Mutating a minibinder against a Stomatobaculum ribonuclease P protein

The target was the protein component of ribonuclease P, the enzyme that trims precursor tRNAs, from Stomatobaculum (the sequence may cover only one domain). Its site combined an exposed strand edge, the adjoining sheet surface, and nearby helices and loops with several charged side chains.

Target sequence: MRRFPSIKDNCEFRQIYESGGTRADRNLVLYLCFRPAGDSRIGISASKKIGNSVVRHRVTRVLREIFRLHRHAFTSPCDLIFVVRKDGAKQDYRTLEASFLKLCRAQGILEEARC

Starting binder, 64 residues: HSKLLKVTAKGFIFYIRPVGDMAEVVRAIKLKGSAKEMFRVLLEAIDILYEKEEDPDFKVEVLQ

A model of the two together, with the target as the first chain:
Amino acid sequence: MRRFPSIKDNCEFRQIYESGGTRADRNLVLYLCFRPAGDSRIGISASKKIGNSVVRHRVTRVLREIFRLHRHAFTSPCDLIFVVRKDGAKQDYRTLEASFLKLCRAQGILEEARC
Amino acid sequence: HSKLLKVTAKGFIFYIRPVGDMAEVVRAIKLKGSAKEMFRVLLEAIDILYEKEEDPDFKVEVLQ
Repeated sequence: MRRFPSIKDNCEFRQIYESGGTRADRNLVLYLCFRPAGDSRIGISASKKIGNSVVRHRVTRVLREIFRLHRHAFTSPCDLIFVVRKDGAKQDYRTLEASFLKLCRAQGILEEARC
Repeated sequence: HSKLLKVTAKGFIFYIRPVGDMAEVVRAIKLKGSAKEMFRVLLEAIDILYEKEEDPDFKVEVLQ
């Protein structure tokens, strides 16, 4: 399954403790790791506590698809690490998309509605 | 306006602000242990806050 990028000691620790780079709602936890350059990337953690391998594979694939469809709206290069909460594993595509976008917007990494 | 929650657990302190239906992690302090362990404990703290569970390893204090 997918795993977190390794959290390095002082670097990642300082970012967590200074910037509020972590936000959660009932479905997902978003940990944001700011990168100096390159394309944004997604990492997904879905532990055995949220469901069997079929459930975990499905939610992982859904979140990757949501990221793929919205990747052009990110304003800054960053690694997005999503932890799937138990309630999130049961949600349909649209509900997961709403959580994804809400958490990203709260971090200020998404462009405002362009329309 | 939003409350600040101080969660003390397992050698870590987290300051968490509820914002609507979201939780913002404002600060994290490592008293002992690793950064990797800190992140795992943070995930537990978030679960406890959302489920309103009681856990003797987690002390939750409401700050102003």

All structures and outcomes here were predicted computationally, and none was tested at the bench.

Initially, the binder's third strand formed backbone hydrogen bonds with target T22 and A24, while its helix lay across target V29, Y31 and V83 and reached R85. Each mutant was made from and compared with the baseline, meaning the best design so far, and its mutations were carried forward only where stated. "Position" always refers to the binder.

1. D to Y at position 21, A to K at position 35, D to Y at position 47 and Y to E at position 50 gave a large predicted loss. Salt bridges to target K102, K49 and R85 disappeared, although one formed with E12. The binder shifted, pulling its M22 off target K102, L103 and A106. The new contacts apparently could not compensate.

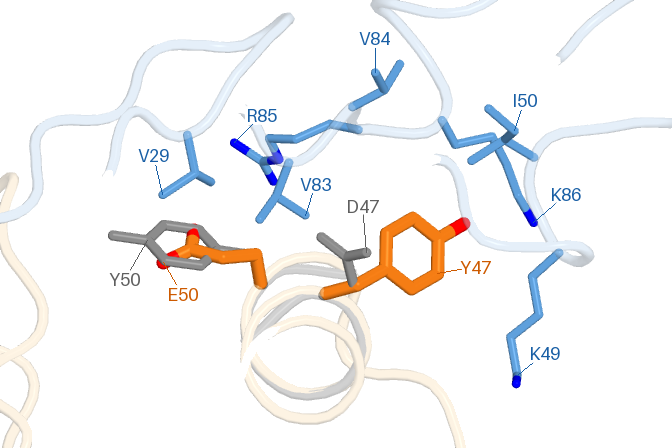
D to Y at position 47 and Y to E at position 50 near target V29, K49 and R85, with the old binder overlaid on the new pose (old side chains gray, new orange, target blue). These views use one predicted model apiece and draw its polar contacts as dashes; a bond that most other predictions lack is treated as absent in the text.

2. With E to V at position 24, R to S at position 27, K to V at position 30 and Y to H at position 50, computed binding went down sharply. Position 24 lost its salt bridge to target R23. The tyrosine had hydrogen-bonded to the target A24 backbone and rested against D25, R26 and R85, whereas the smaller histidine only grazed R85. Either loss could have mattered.

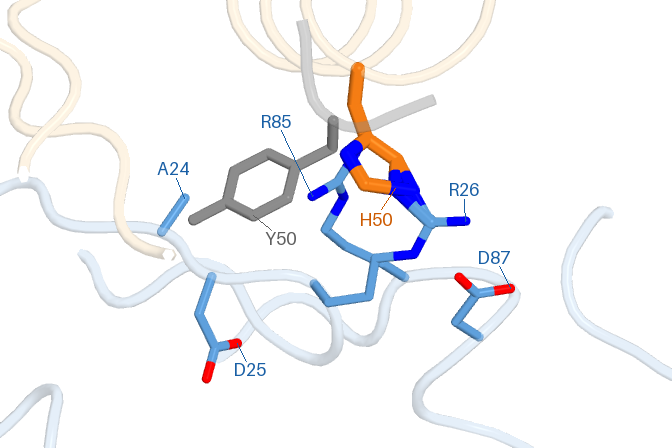
Y to H at position 50, beside target A24, D25, R26 and R85.

3. A to I at position 35 and I to L at position 46 left the prediction about level. Position 35 gained contact with target F13 and Y17, and leucine still covered target A24 and V29, adding a backbone hydrogen bond with R85. Binder F39, however, left target V83. Extra contacts did not guarantee an improvement.

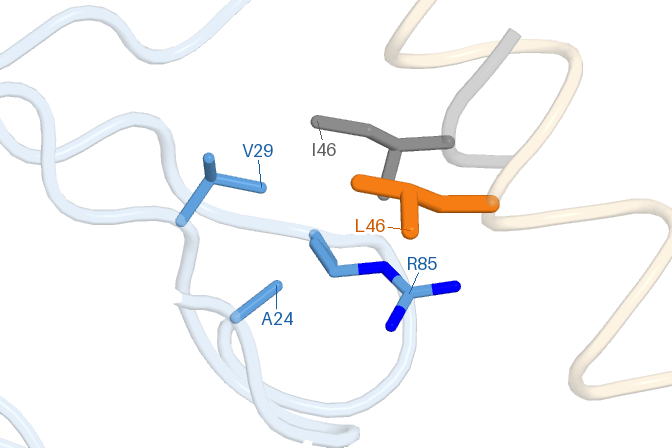
I to L at position 46, with target A24, V29 and R85.

4. The mutant combining E to R at position 24, L to N at position 42, I to V at position 46 and Y to F at position 50 came out far behind in the prediction. It could not be placed reliably on the target. Possible causes included a positive charge facing target R23 and weaker hydrophobic cover over T22, A24 and V29.

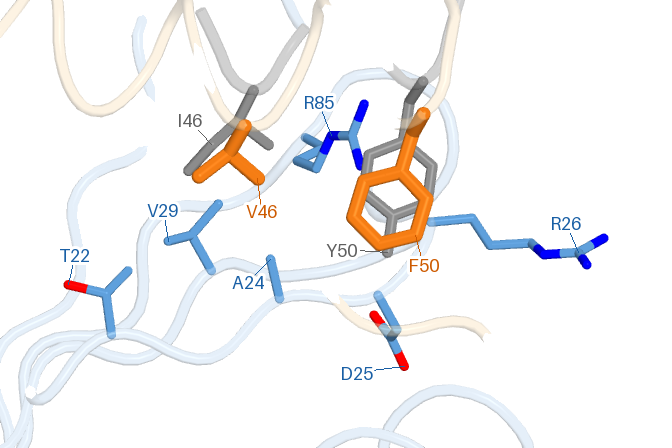
Y to F at position 50 and I to V at position 46, near target A24, V29 and R85.

5. R to W at position 27 plus A to V at position 28 underperformed in silico. The arginine had only brushed target Y17, and tryptophan found no lasting partner. Valine touched Y17 as alanine had, so the contacts did little to explain the drop.

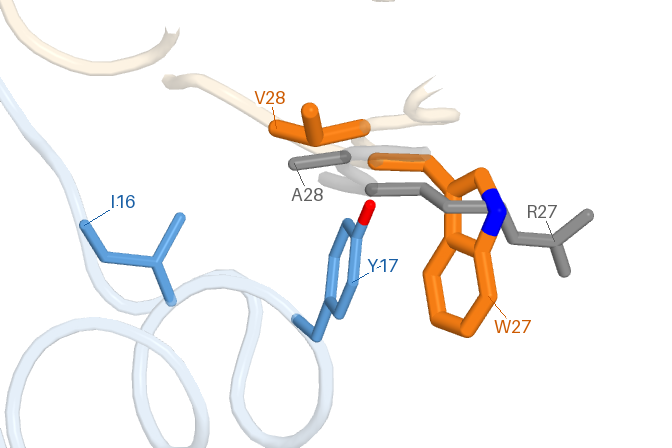
A to V at position 28 and R to W at position 27, by target I16 and Y17.

6. M to E at position 22 and K to S at position 59 produced a large predicted loss, leaving the binding mode uncertain. Methionine had nestled against target K102, L103 and A106, while position 59 had no stable contact. Putting a charge on that largely nonpolar patch was the likelier cause.

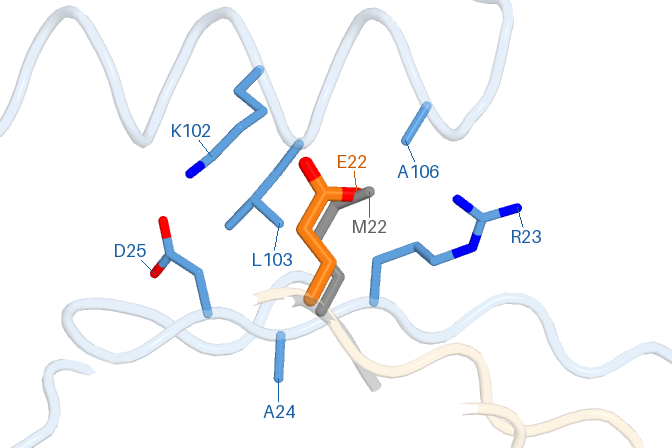
M to E at position 22, with target K102, L103 and A106.

7. After A to Y at position 9, A to D at position 35, R to K at position 40 and V to A at position 41, computed binding went down. Only the new aspartate touched the target consistently, at F13. The contacts left the result unexplained, though the binder's own fold may have suffered.

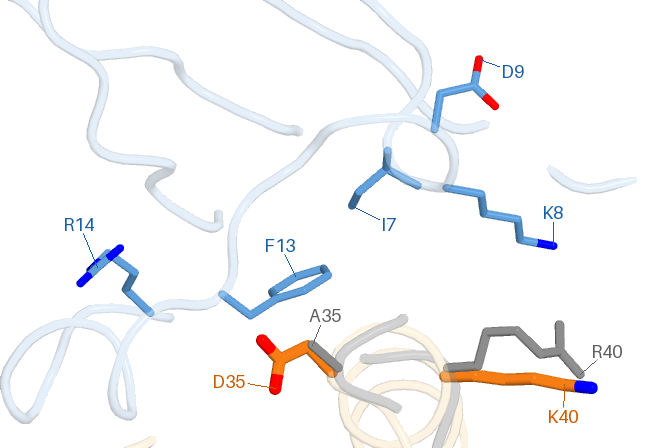
A to D at position 35 and R to K at position 40, near target D9, F13 and R14.

8. V to I at position 25, M to H at position 38, L to N at position 43 and Y to F at position 50 came out ahead in the prediction and became the baseline. Isoleucine kept the strand pairing and reached target Y17. Histidine, unlike methionine, engaged the target, touching F13 and hydrogen-bonding to Y17. Asparagine traded packing against target V29 and V83 for a hydrogen bond to Y31. Phenylalanine preserved the ring contacts, suggesting that the tyrosine hydroxyl was dispensable. No single mutation could take the credit.

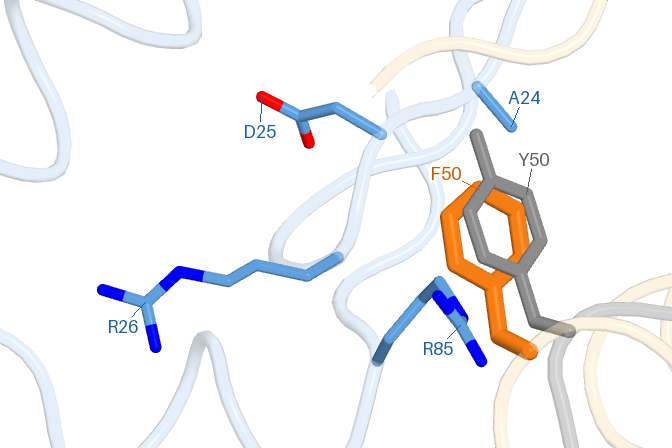
Y to F at position 50, among target A24, D25, R26 and R85.

9. I to L at position 46 with D to Y at position 47 brought a predicted loss. Leucine lost touch with target V29, and the salt bridge to target R85 gave way to a glancing contact. Since leucine had been tolerated in mutant 3, suspicion fell mainly on the missing negative charge.

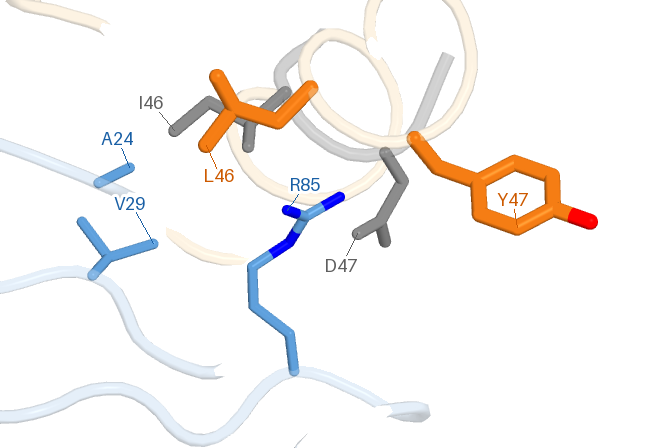
I to L at position 46 and D to Y at position 47, with target A24, V29 and R85.

10. E to W at position 24 and F to V at position 50 underperformed badly in silico. Tryptophan lay against target R23 but could not pair with its charge. Valine, much shorter than phenylalanine, gave up target A24, D25 and R26 and scarcely reached R85. The pattern echoed mutant 2.

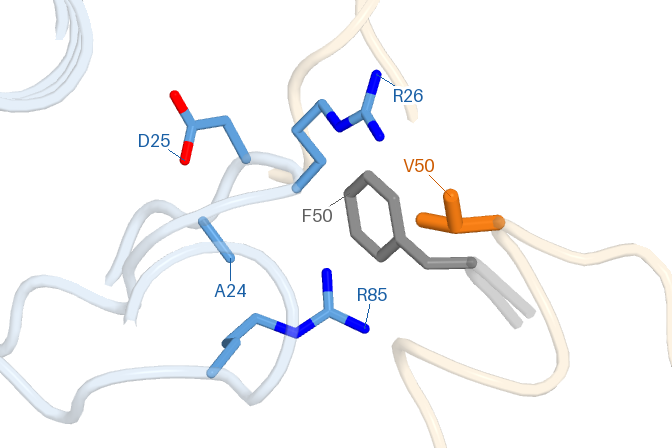
F to V at position 50, beside target A24, D25, R26 and R85.

11. With A to M at position 23 and E to K at position 37, computed binding went up, and both mutations joined the baseline. Position 23 kept its backbone hydrogen bond to target A24, and position 37 had no lasting contact before or after. The interface offered no clear reason for the gain.

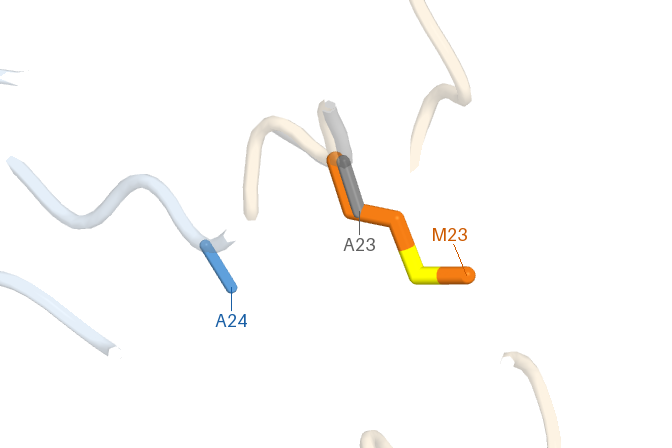
A to M at position 23, opposite target A24.

12. F to Y at position 14 and P to V at position 18 outperformed the baseline in silico and were kept. Neither position steadily touched the target, but binder N43 settled against target Y31 and V83, and binder F39 moved from target I7 to E12. Both mutations lay in the second strand, where valine generally suits a sheet better than proline, so the effect may have been indirect.

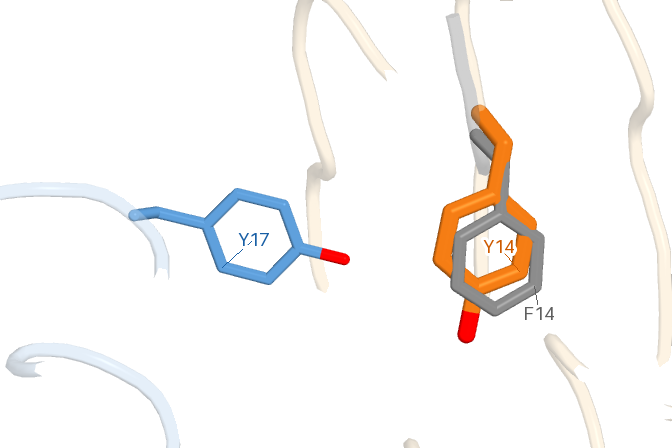
F to Y at position 14, with target Y17.

13. M to E at position 22 together with F to V at position 50 fell far behind in the prediction. Glutamate formed a salt bridge with target K102 but abandoned L103 and A106, while valine retained only target R85. The new charge pair seemed a poor exchange for the packing lost at both positions.

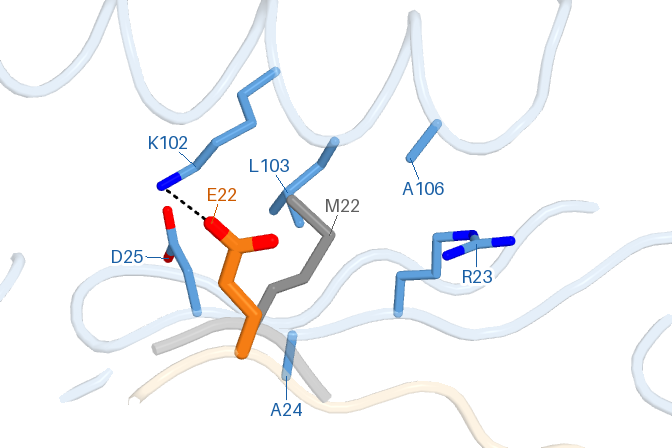
M to E at position 22, near target D25, K102, L103 and A106.

14. A to L at position 35, K to N at position 36, I to E at position 46 and D to A at position 47 sent computed binding steeply down. No dependable arrangement emerged. Plausibly, glutamate was ill suited to nonpolar target A24 and V29, and alanine could not replace the salt bridges to target K49 and R85.

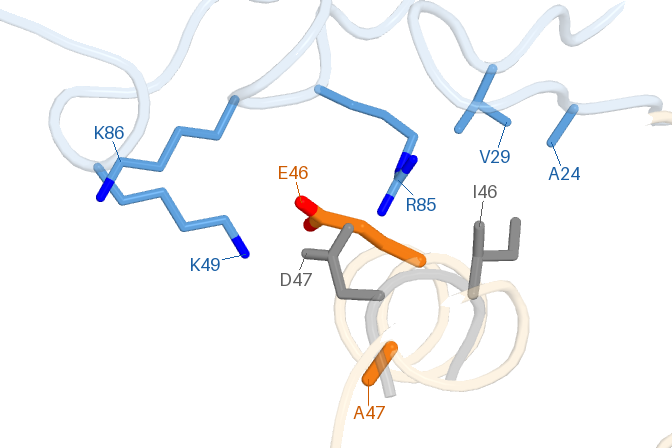
I to E at position 46 and D to A at position 47, overlaid on the baseline pose near target A24, V29, K49 and R85.

15. I to V at position 25 and A to D at position 35 made essentially no predicted difference. Valine preserved both the backbone pairing and the packing with target T22, and position 35 lost only a faint touch on target F13. This hinted that the same aspartate had not been the main problem in mutant 7, although the baseline differed.

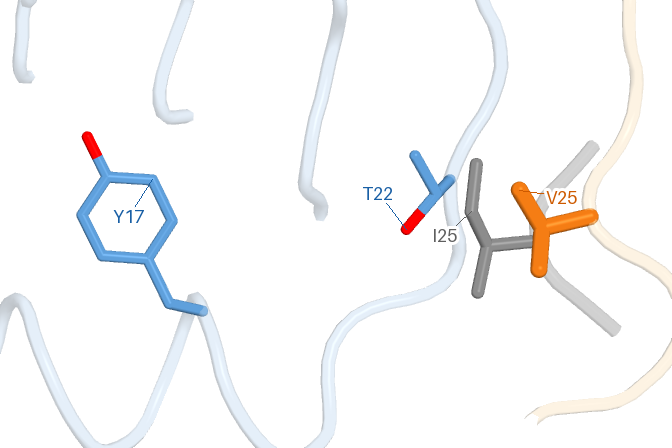
I to V at position 25, with target Y17 and T22.

16. I to H at position 25 and L to M at position 42 came out behind in the prediction. Histidine still paired with target T22, and methionine still met target Y31, while binder F39 lost target E12. The contacts gave no firm explanation, though valine and isoleucine may suit the strand better than histidine.

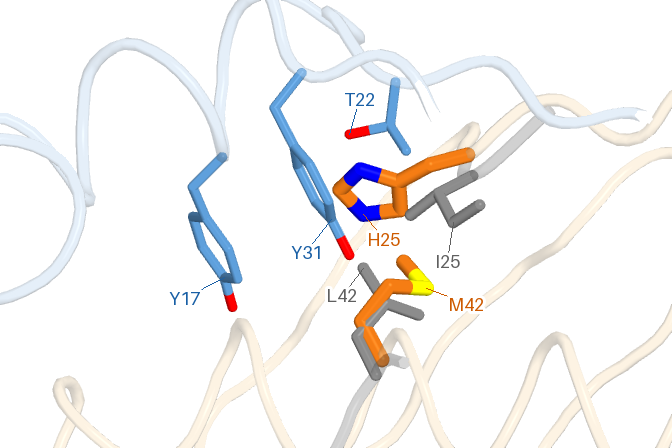
I to H at position 25 and L to M at position 42, near target Y17, T22 and Y31.

The best design was mutant 12, which also carried the mutations from mutants 8 and 11. It finished far ahead of the start in the prediction, with a confidently modelled interface.

Final binder: HSKLLKVTAKGFIYYIRVVGDMMEIVRAIKLKGSAKKHFRVLNEAIDILFEKEEDPDFKVEVLQ

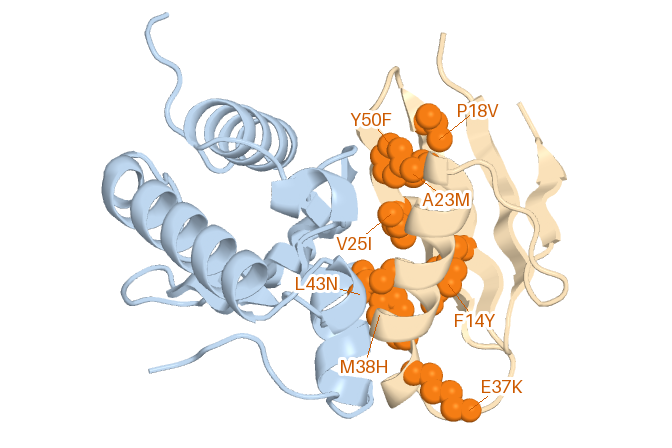
The final complex, with the target pale blue, the binder pale orange and the side chains changed from the start as orange spheres.

Overall, the predictions favored a binder strand paired through positions 23 and 25 with target A24 and T22, with valine or isoleucine at 25. Alongside it, they favored methionine at position 22 against target L103 and A106, flanked by acidic positions 21 and 24 facing target K102 and R23.

On the helix, they favored a branched hydrophobic residue at position 46 over target A24 and V29, aspartate at position 47 for target K49 and R85, and phenylalanine or tyrosine at position 50 against target D25, R26 and R85. Binder F39, L42 and N43 gathered around target Y31, combining packing with a hydrogen bond, and binder E51 paired with target R26 and R85.

Because mutations always came in groups, these preferences remained inferences. The changes to avoid, as far as the predictions went, were a negative charge at position 22 or 46, a smaller side chain at position 50, and loss of the acid at position 24 or 47.